# Changing a minibinder against mitochondrial glutaredoxin-2

Target, mitochondrial glutaredoxin-2: MGKEQARKIVEEAITKDKVVVFSKTYCPYCKMAKGSLDKVGAKYVVIELDNRNDGGAIQDALAEITGARTVPRVFISGKCIGGGSETQNLEKSGQLATMVA

Starting binder: ENELELLEKIEEIFKYKKKKGLFSEISIESLIDEVEKEPKYSLSAIYFIFLKAIEEKNDELFKIFKEIILKYESKEKAKEPLEDMLDFLKEQ

The two are predicted to dock like this:
């Protein structure tokens, strides 16, 4: 998988849907981020990288775009808001609800 | 990088970061039971035990995490979570 193709996959995903979570099925922080989004009633798309052959290349592209390779990588309106802890902090402060509205 | 090399790197970073630990109340036994009950799904429980060990800077939890990983029958399936754990520690 080329770096340009993986970057295109990320950019298309975050443009197509308002809320996108790059995730892995076994990751507790990914569950935390999804839980916070569920609590505020958000509609979101999940991309489970451990279920994809290009998952590692997508993680590398996420690192180039956001500065972080870890999951979750959460995007709202094309902007990375961070991972699980950042999403939960926004949820607890009430800001997450307004961002996904 | 094989599973043992990844685990060694994780342990080195854990020891370095431990100095500011606080003890907290947790149910270690329930997490271990979850791992043994369903090994395929126990990667989530193993990862959770790892995260609790890091968050609480708890040597005993980290030792339990190591023992579970070393006995994990599907070593190939443990590799990707270990790589994620290492990435997590590097970003902290």
């Amino acid at each position: 998988m080329g770096k340009e193709q993986a970057r295109k996959i990320v950019e298309e995903a975050i443009t197509k849907d308002k809320v996108v979570v790059f995730s892995k099925t076994y990751c507790p922080y990914c569950k935390m981020a999804k839980g916070s989004l569920d609590k505020v009633g958000a509609k979101y798309v999940v991309i489970e990288l451990d279920n994809r052959n290009d998952g590692g290349a997508i993680q590398d592209a996420l690192a180039e775009i956001t500065g972080a390779r870890t999951v979750p990588r959460v995007f709202i309106s094309g902007k990375c808001i961070g991972g699980g802890s950042e999403t939960q902090n926004l949820e607890k402060s009430g800001q997450l609800a307004t961002m996904v509205a | 990088e094989n599973e043992l090399e990844l685990l060694e790197k994780i342990e080195e970073i854990f020891k370095y970061k431990k100095k500011k630990g606080l003890f907290s109340e947790i149910s270690i036994e329930s997490l271990i039971d979850e791992v043994e009950k369903e090994p395929k799904y126990s990667l989530s429980a193993i990862y959770f035990i790892f995260l609790k060990a890091i968050e609480e800077k708890n040597d005993e939890l980290f030792k339990i995490f190591k023992e579970i990983i070393l006995k994990y029958e599907s070593k190939e399936k443990a590799k990707e979570p270990l790589e994620d754990m290492l990435d997590f520690l590097k970003e902290q």

All structures and binding effects here were computed, and none has been checked by experiment.

## Helices 3 and 5

With binder Leu51 changed to Pro, the modelled complex appeared less stable than the starting one. Leu51, in helix 3, had rested against target Pro28 and Tyr29, and the mutant could not be placed reliably. Proline probably disturbed the helix as well as removing a hydrophobic contact.

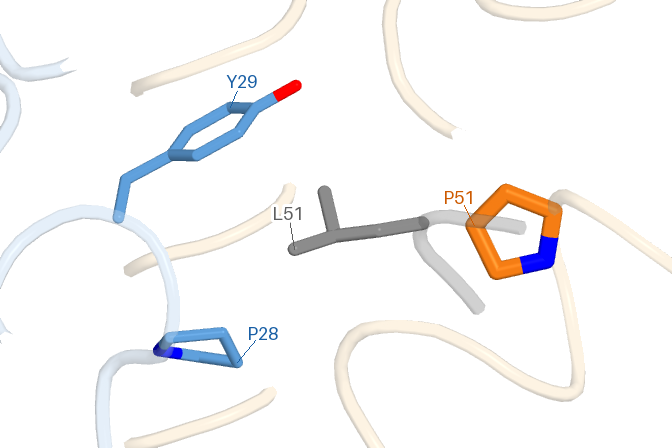
Leu51 to Pro overlaid on the earlier pose near target Pro28 and Tyr29, with the old side chain gray, the new one orange and target residues blue. The close-ups each come from a single predicted structure, whose polar contacts are dashed; the discussion ignores those that don't recur across predictions.

Changing Asp84 to Trp and Glu91 to Asn pushed predicted binding sharply downward. In binder helix 5, Asp84 had formed a salt bridge with target Lys24 and a hydrogen bond to Tyr26, while Glu91 had hydrogen-bonded to target Arg69 and Thr70. No convincing complex emerged, perhaps because both polar anchors were disturbed at once.

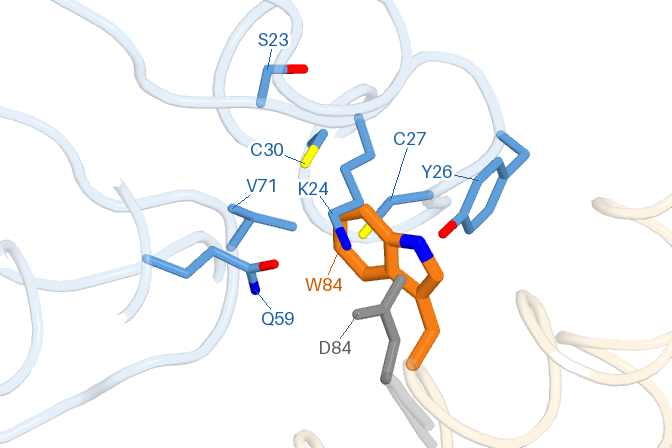
Asp84 to Trp overlaid on the earlier pose, with target residues including Lys24, Tyr26 and Cys27.

The mutant combining Phe48 to Asp with Glu80 to Asp was predicted to bind far less strongly, and its position was uncertain. Binder Phe48 had touched target Pro28, and binder Glu80 had paired with target Lys24. Either a charge beside the proline ring or a shorter reach toward the lysine could have been responsible.

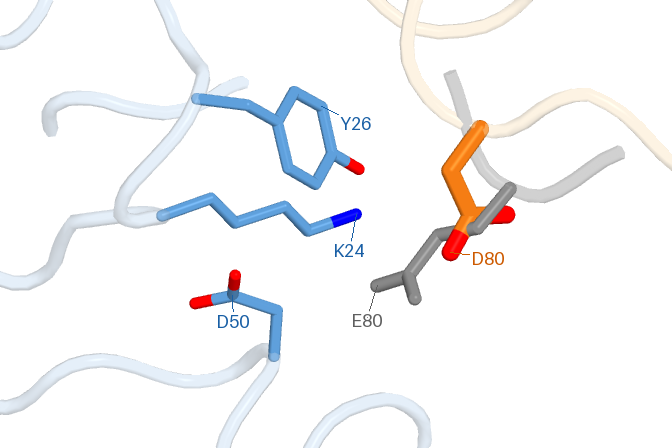
Glu80 to Asp beside target Lys24, Tyr26 and Asp50.

## Outlying positions and the target's Tyr26 patch

With Glu3 changed to Ile and Glu34 to Lys, the predicted association was stronger. Neither binder position, in helices 1 and 2 respectively, touched the target consistently before or after, although binder Leu22 gained a contact with target Tyr29. The contacts did not reveal which change helped. Both were carried forward as the working design.

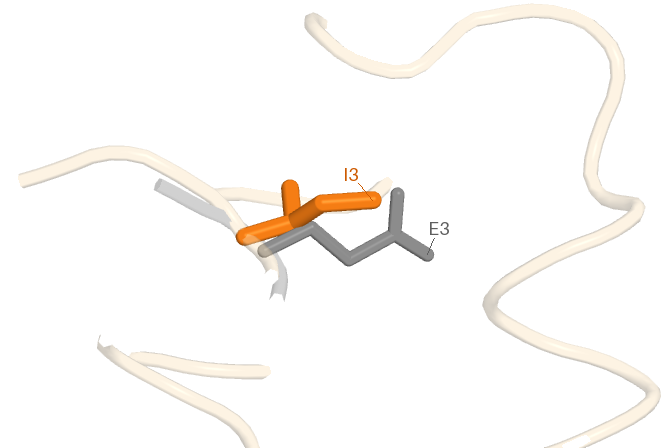
Glu3 to Ile, with no target residue near enough to show.

Carrying Glu80 to Trp, the modelled complex looked less stable than that of the working design. The tryptophan lay against target Tyr26 and Asp50, and its backbone hydrogen-bonded to Tyr26, but the salt bridge to Lys24 disappeared. Binder Glu91 also lost contacts with target Ala68 and Arg69. The added packing apparently did not repay these losses.

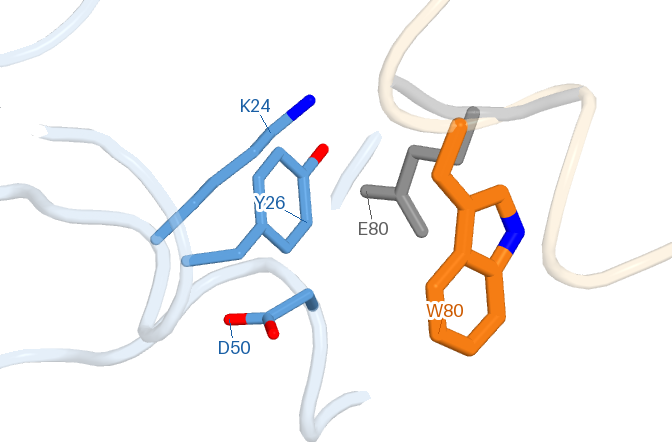
Glu80 to Trp beside target Lys24, Tyr26 and Asp50.

Changing Tyr47 to Leu sent expected binding steeply down. This helix 3 tyrosine had covered target Tyr26 and Pro28, and without it no dependable binding arrangement was found. Leucine is hydrophobic too, so the patch probably needed the ring's breadth and reach.

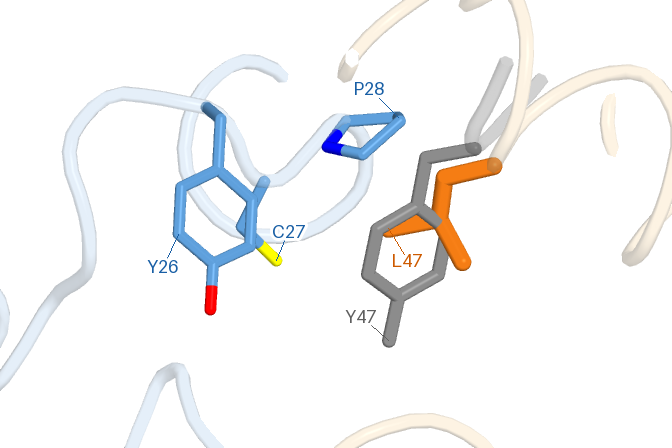
Tyr47 to Leu beside target Tyr26, Cys27 and Pro28.

The mutant with Phe23 to Leu and Asp84 to Ile was computed to bind much more weakly and had no trustworthy placement. Phe23, in a binder loop, had contacted target Pro28, Tyr29 and Met32. Isoleucine could not supply Asp84's polar bonds to target Lys24 and Tyr26, but either change may have contributed.

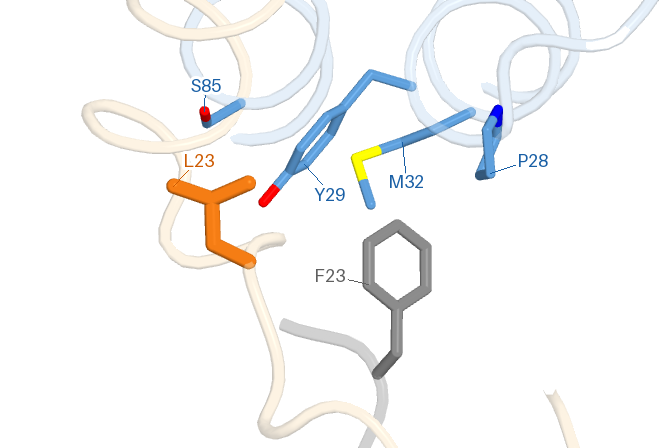
Phe23 to Leu overlaid on the earlier pose near target Pro28, Tyr29 and Met32.

## The target's loops around Thr70 and Tyr26

With Glu91 changed to Asn alone, the predicted hold on the target was weaker than the working design's. Glutamate had touched target Ala68 and hydrogen-bonded to Thr70's side chain and the backbone of Arg69 and Thr70. Asparagine merely leaned on Thr70, suggesting that it was too short to bond there.

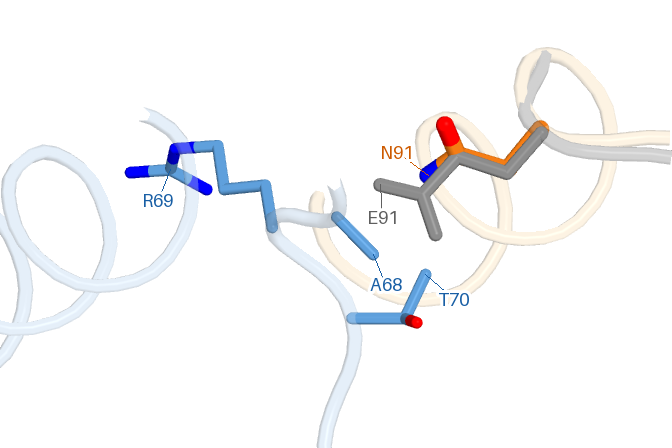
Glu91 to Asn beside target Ala68, Arg69 and Thr70.

With Pro81 changed to Tyr, the complex appeared far less stable in the model. This helix 5 proline had sat against target Tyr26, and the mutant's position could not be established. Proline often stacks well on aromatic rings, and tyrosine may not have reproduced that fit.

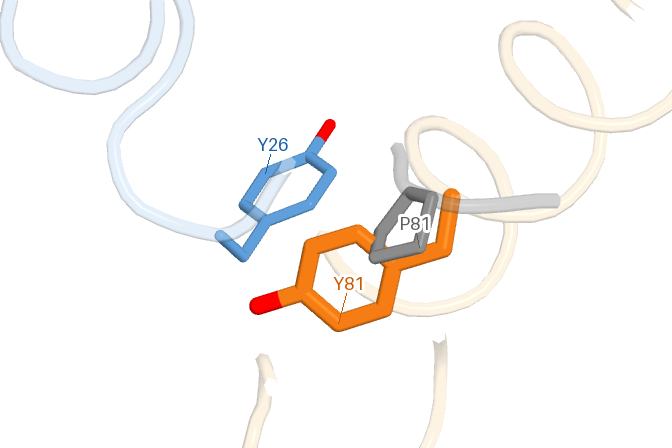
Pro81 to Tyr beside target Tyr26.

Together, Leu51 to Ile and Glu80 to Leu drove predicted binding far lower, leaving no credible complex. Binder Leu80 could not form a salt bridge with target Lys24, and Ile51, branched closer to the backbone, may have fitted target Pro28 and Tyr29 less well. Their effects could not be separated.

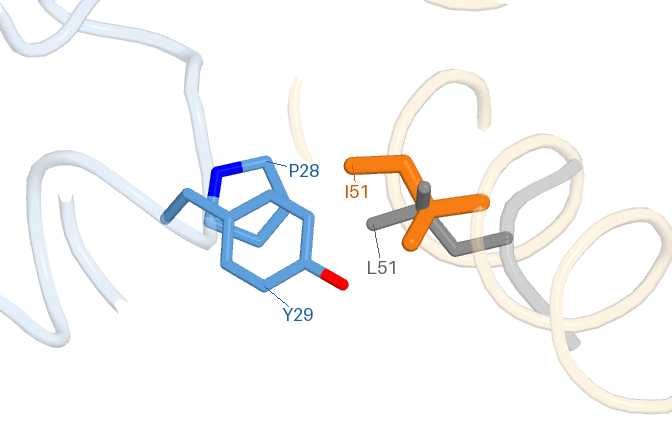
Leu51 to Ile beside target Pro28 and Tyr29.

The mutant pairing Pro39 to Met with Asp87 to Glu was expected to bind less strongly. Binder loop position 39 made no lasting contact either way. Glu87 kept the salt bridge to target Arg69 and added packing against Arg69 and Thr70. However, binder Leu22 lost target Tyr29 and Met32, and binder Phe23 lost target Pro28, which may have outweighed the local gain.

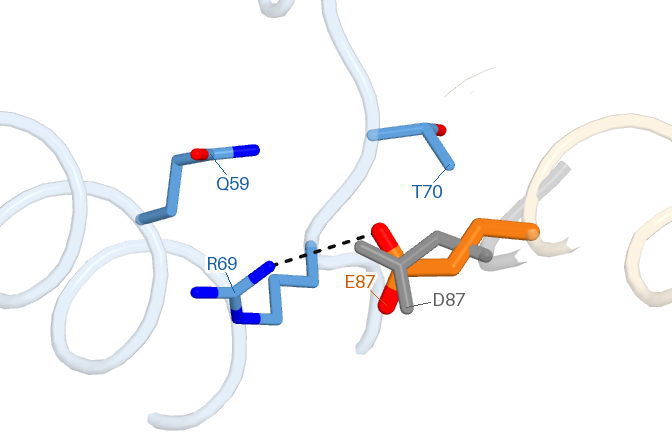
Asp87 to Glu beside target Gln59, Arg69 and Thr70.

With Phe48 changed to Asn and Pro81 to Trp, the modelled interaction was weaker. Binder Trp81 still met target Tyr26, but Asn48 only grazed target Pro28. Binder Ser44 lost its hydrogen bond to target Tyr26's backbone, and binder Glu80 its salt bridge to target Lys24, suggesting that the disturbance spread to neighbouring residues.

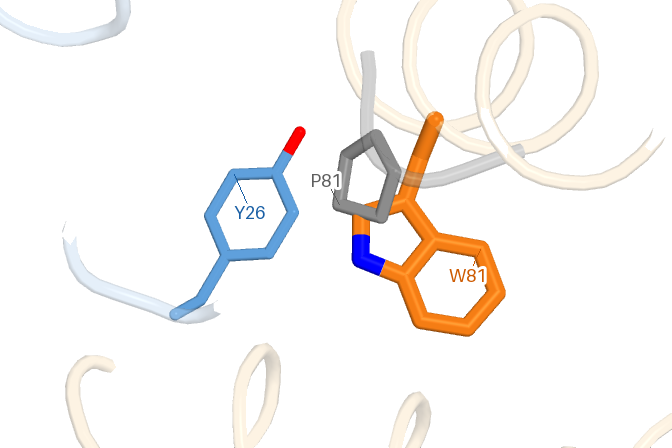
Pro81 to Trp beside target Tyr26.

Carrying Leu43 to Val and Glu91 to Gln, the predicted complex seemed about as stable as the working design's, and neither change was kept. Binder Val43 still touched target Tyr26. Gln91 lost the backbone hydrogen bonds but, unlike asparagine, retained one to target Thr70's side chain. Reach may therefore have mattered more than charge, though glutamine was not tested alone.

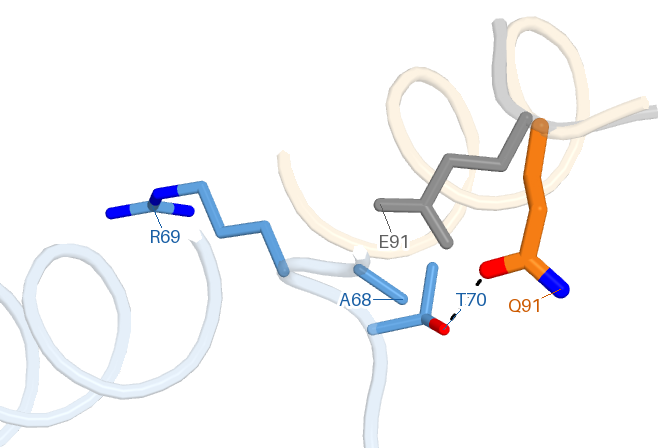
Glu91 to Gln beside target Ala68, Arg69 and Thr70.

Changing Tyr47 to Gln and Leu51 to Asn cut computed binding drastically, and the binder's placement became unreliable. Both original side chains had met target Pro28, with Tyr47 also covering target Tyr26 and Leu51 target Tyr29. Polar amides were presumably poor partners for these largely nonpolar rings.

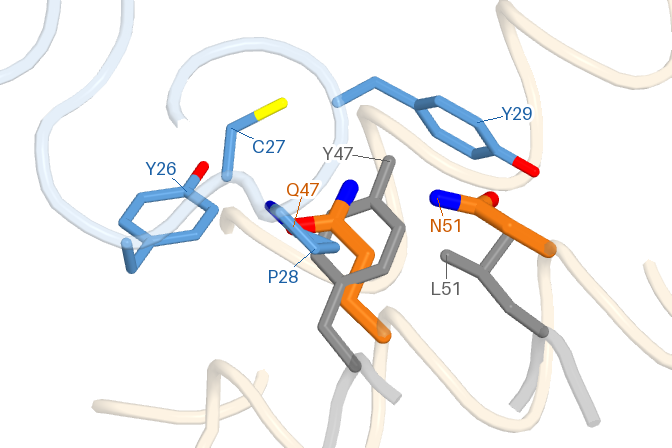
Tyr47 to Gln and Leu51 to Asn beside target Tyr26, Cys27, Pro28 and Tyr29.

The mutant bearing Leu51 to Thr and Glu91 to Pro was predicted to bind far more weakly, with no well-defined complex. Threonine offered less hydrophobic surface to target Pro28 and Tyr29. Proline lacked a side chain that could hydrogen-bond to target Thr70 and might also have distorted the end of helix 5.

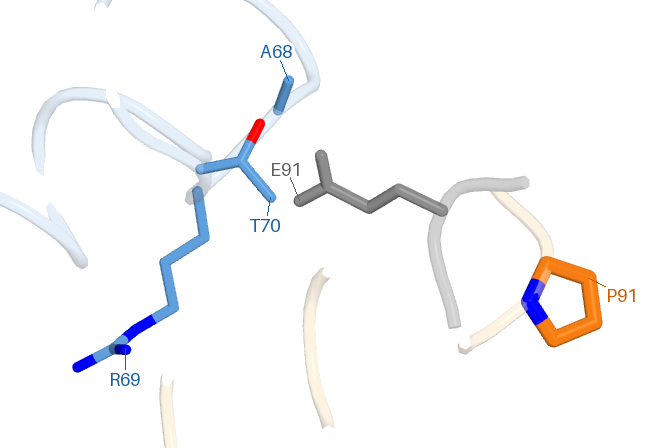
Glu91 to Pro beside target Ala68, Arg69 and Thr70.

With Leu43 changed to Ile, predicted binding was about as strong as in the working design, which stayed unchanged. Isoleucine preserved the contact with target Tyr26, while binder Tyr47 gained target Cys27 and binder Leu51 lost target Tyr29. This helix 3 position seemed tolerant of different aliphatic shapes.

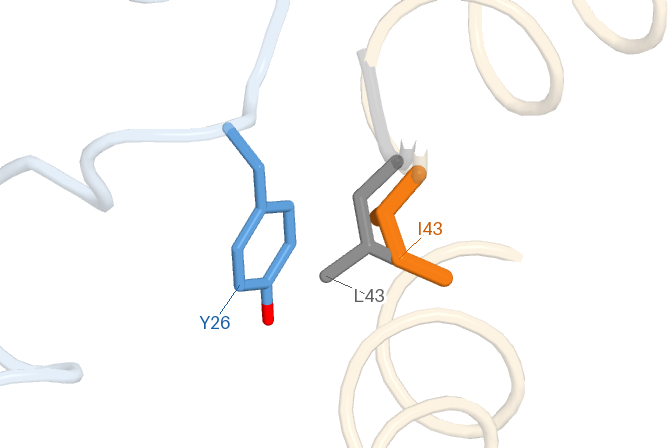
Leu43 to Ile beside target Tyr26.

## Helix 2 and the target's Pro28 to Met32 stretch

Carrying Ser30 to Gly, the modelled complex appeared far more stable, and this mutant became the working design. Binder Ser30 had made no consistent contact, and glycine only brushed target Met32 and Gln88.

The larger differences lay nearby. Binder Ser27 gained a backbone hydrogen bond to target Tyr29, and binder Leu31 settled onto target Pro28 and Tyr29, while binder Leu22 and Phe23 gave up contacts on that stretch. Removing the serine side chain plausibly let helix 2 approach more closely and take over the patch.

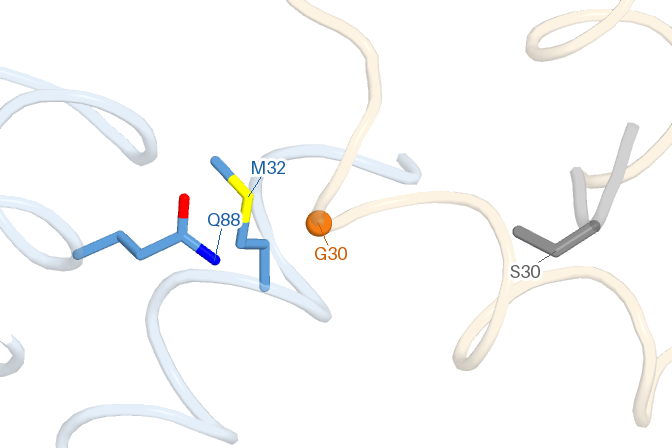
Ser30 to Gly near target Met32 and Gln88, with the old binder overlaid on the new pose.

Changing Leu31 to Ile and Pro81 to Val pushed predicted binding far below the new working design's. Binder Val81 still touched target Tyr26, but Ile31 lost leucine's contacts with target Pro28, Tyr29 and Met32. Binder Ser27's hydrogen bond also went, as did the contacts of binder Lys34 and Glu38 with target Lys31. This pointed to an unseated helix 2, although valine could have shared the blame.

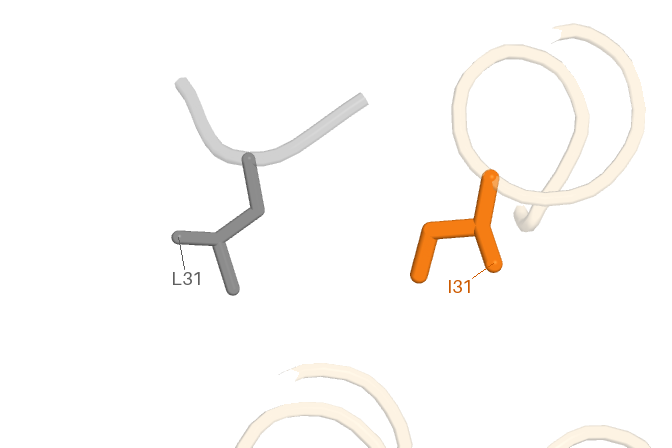
Leu31 to Ile, with the old binder overlaid on the new pose and no target residue near enough to show.

## The interface as a whole

The best design combined Glu3 to Ile, Ser30 to Gly and Glu34 to Lys, and was predicted to bind far better than the starting binder.

Its sequence: ENILELLEKIEEIFKYKKKKGLFSEISIEGLIDKVEKEPKYSLSAIYFIFLKAIEEKNDELFKIFKEIILKYESKEKAKEPLEDMLDFLKEQ

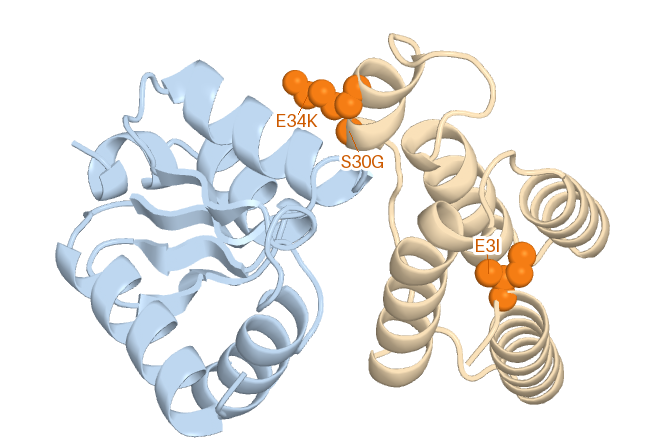
The final complex, with the target pale blue, the binder pale orange and the changed side chains as orange spheres.

The predictions favored a binder that covered target Tyr26, Pro28, Tyr29 and Met32 with closely fitting nonpolar groups: an aromatic ring at binder position 47, leucines at 31 and 51, and proline at 81. Glycine at 30 gave the largest gain, apparently by letting helix 2 engage, while position 43 accepted leucine, isoleucine or valine.

Around that patch, they favored binder Glu80 and Asp84 facing target Lys24, and a long hydrogen-bonding side chain at binder position 91 reaching target Thr70. The best model also paired binder Asp87 with target Arg69 and binder Glu38 with target Lys31, with hydrogen bonds from binder Ser27 and Ser44.

They disfavored proline at binder position 51, leucine at 47, tyrosine at 81, and removing the acid at 80 or shortening residue 91. Polar replacements at 47, 48 and 51, hydrophobic ones at 84 and isoleucine at 31 also looked worth avoiding, though that evidence came only from paired changes.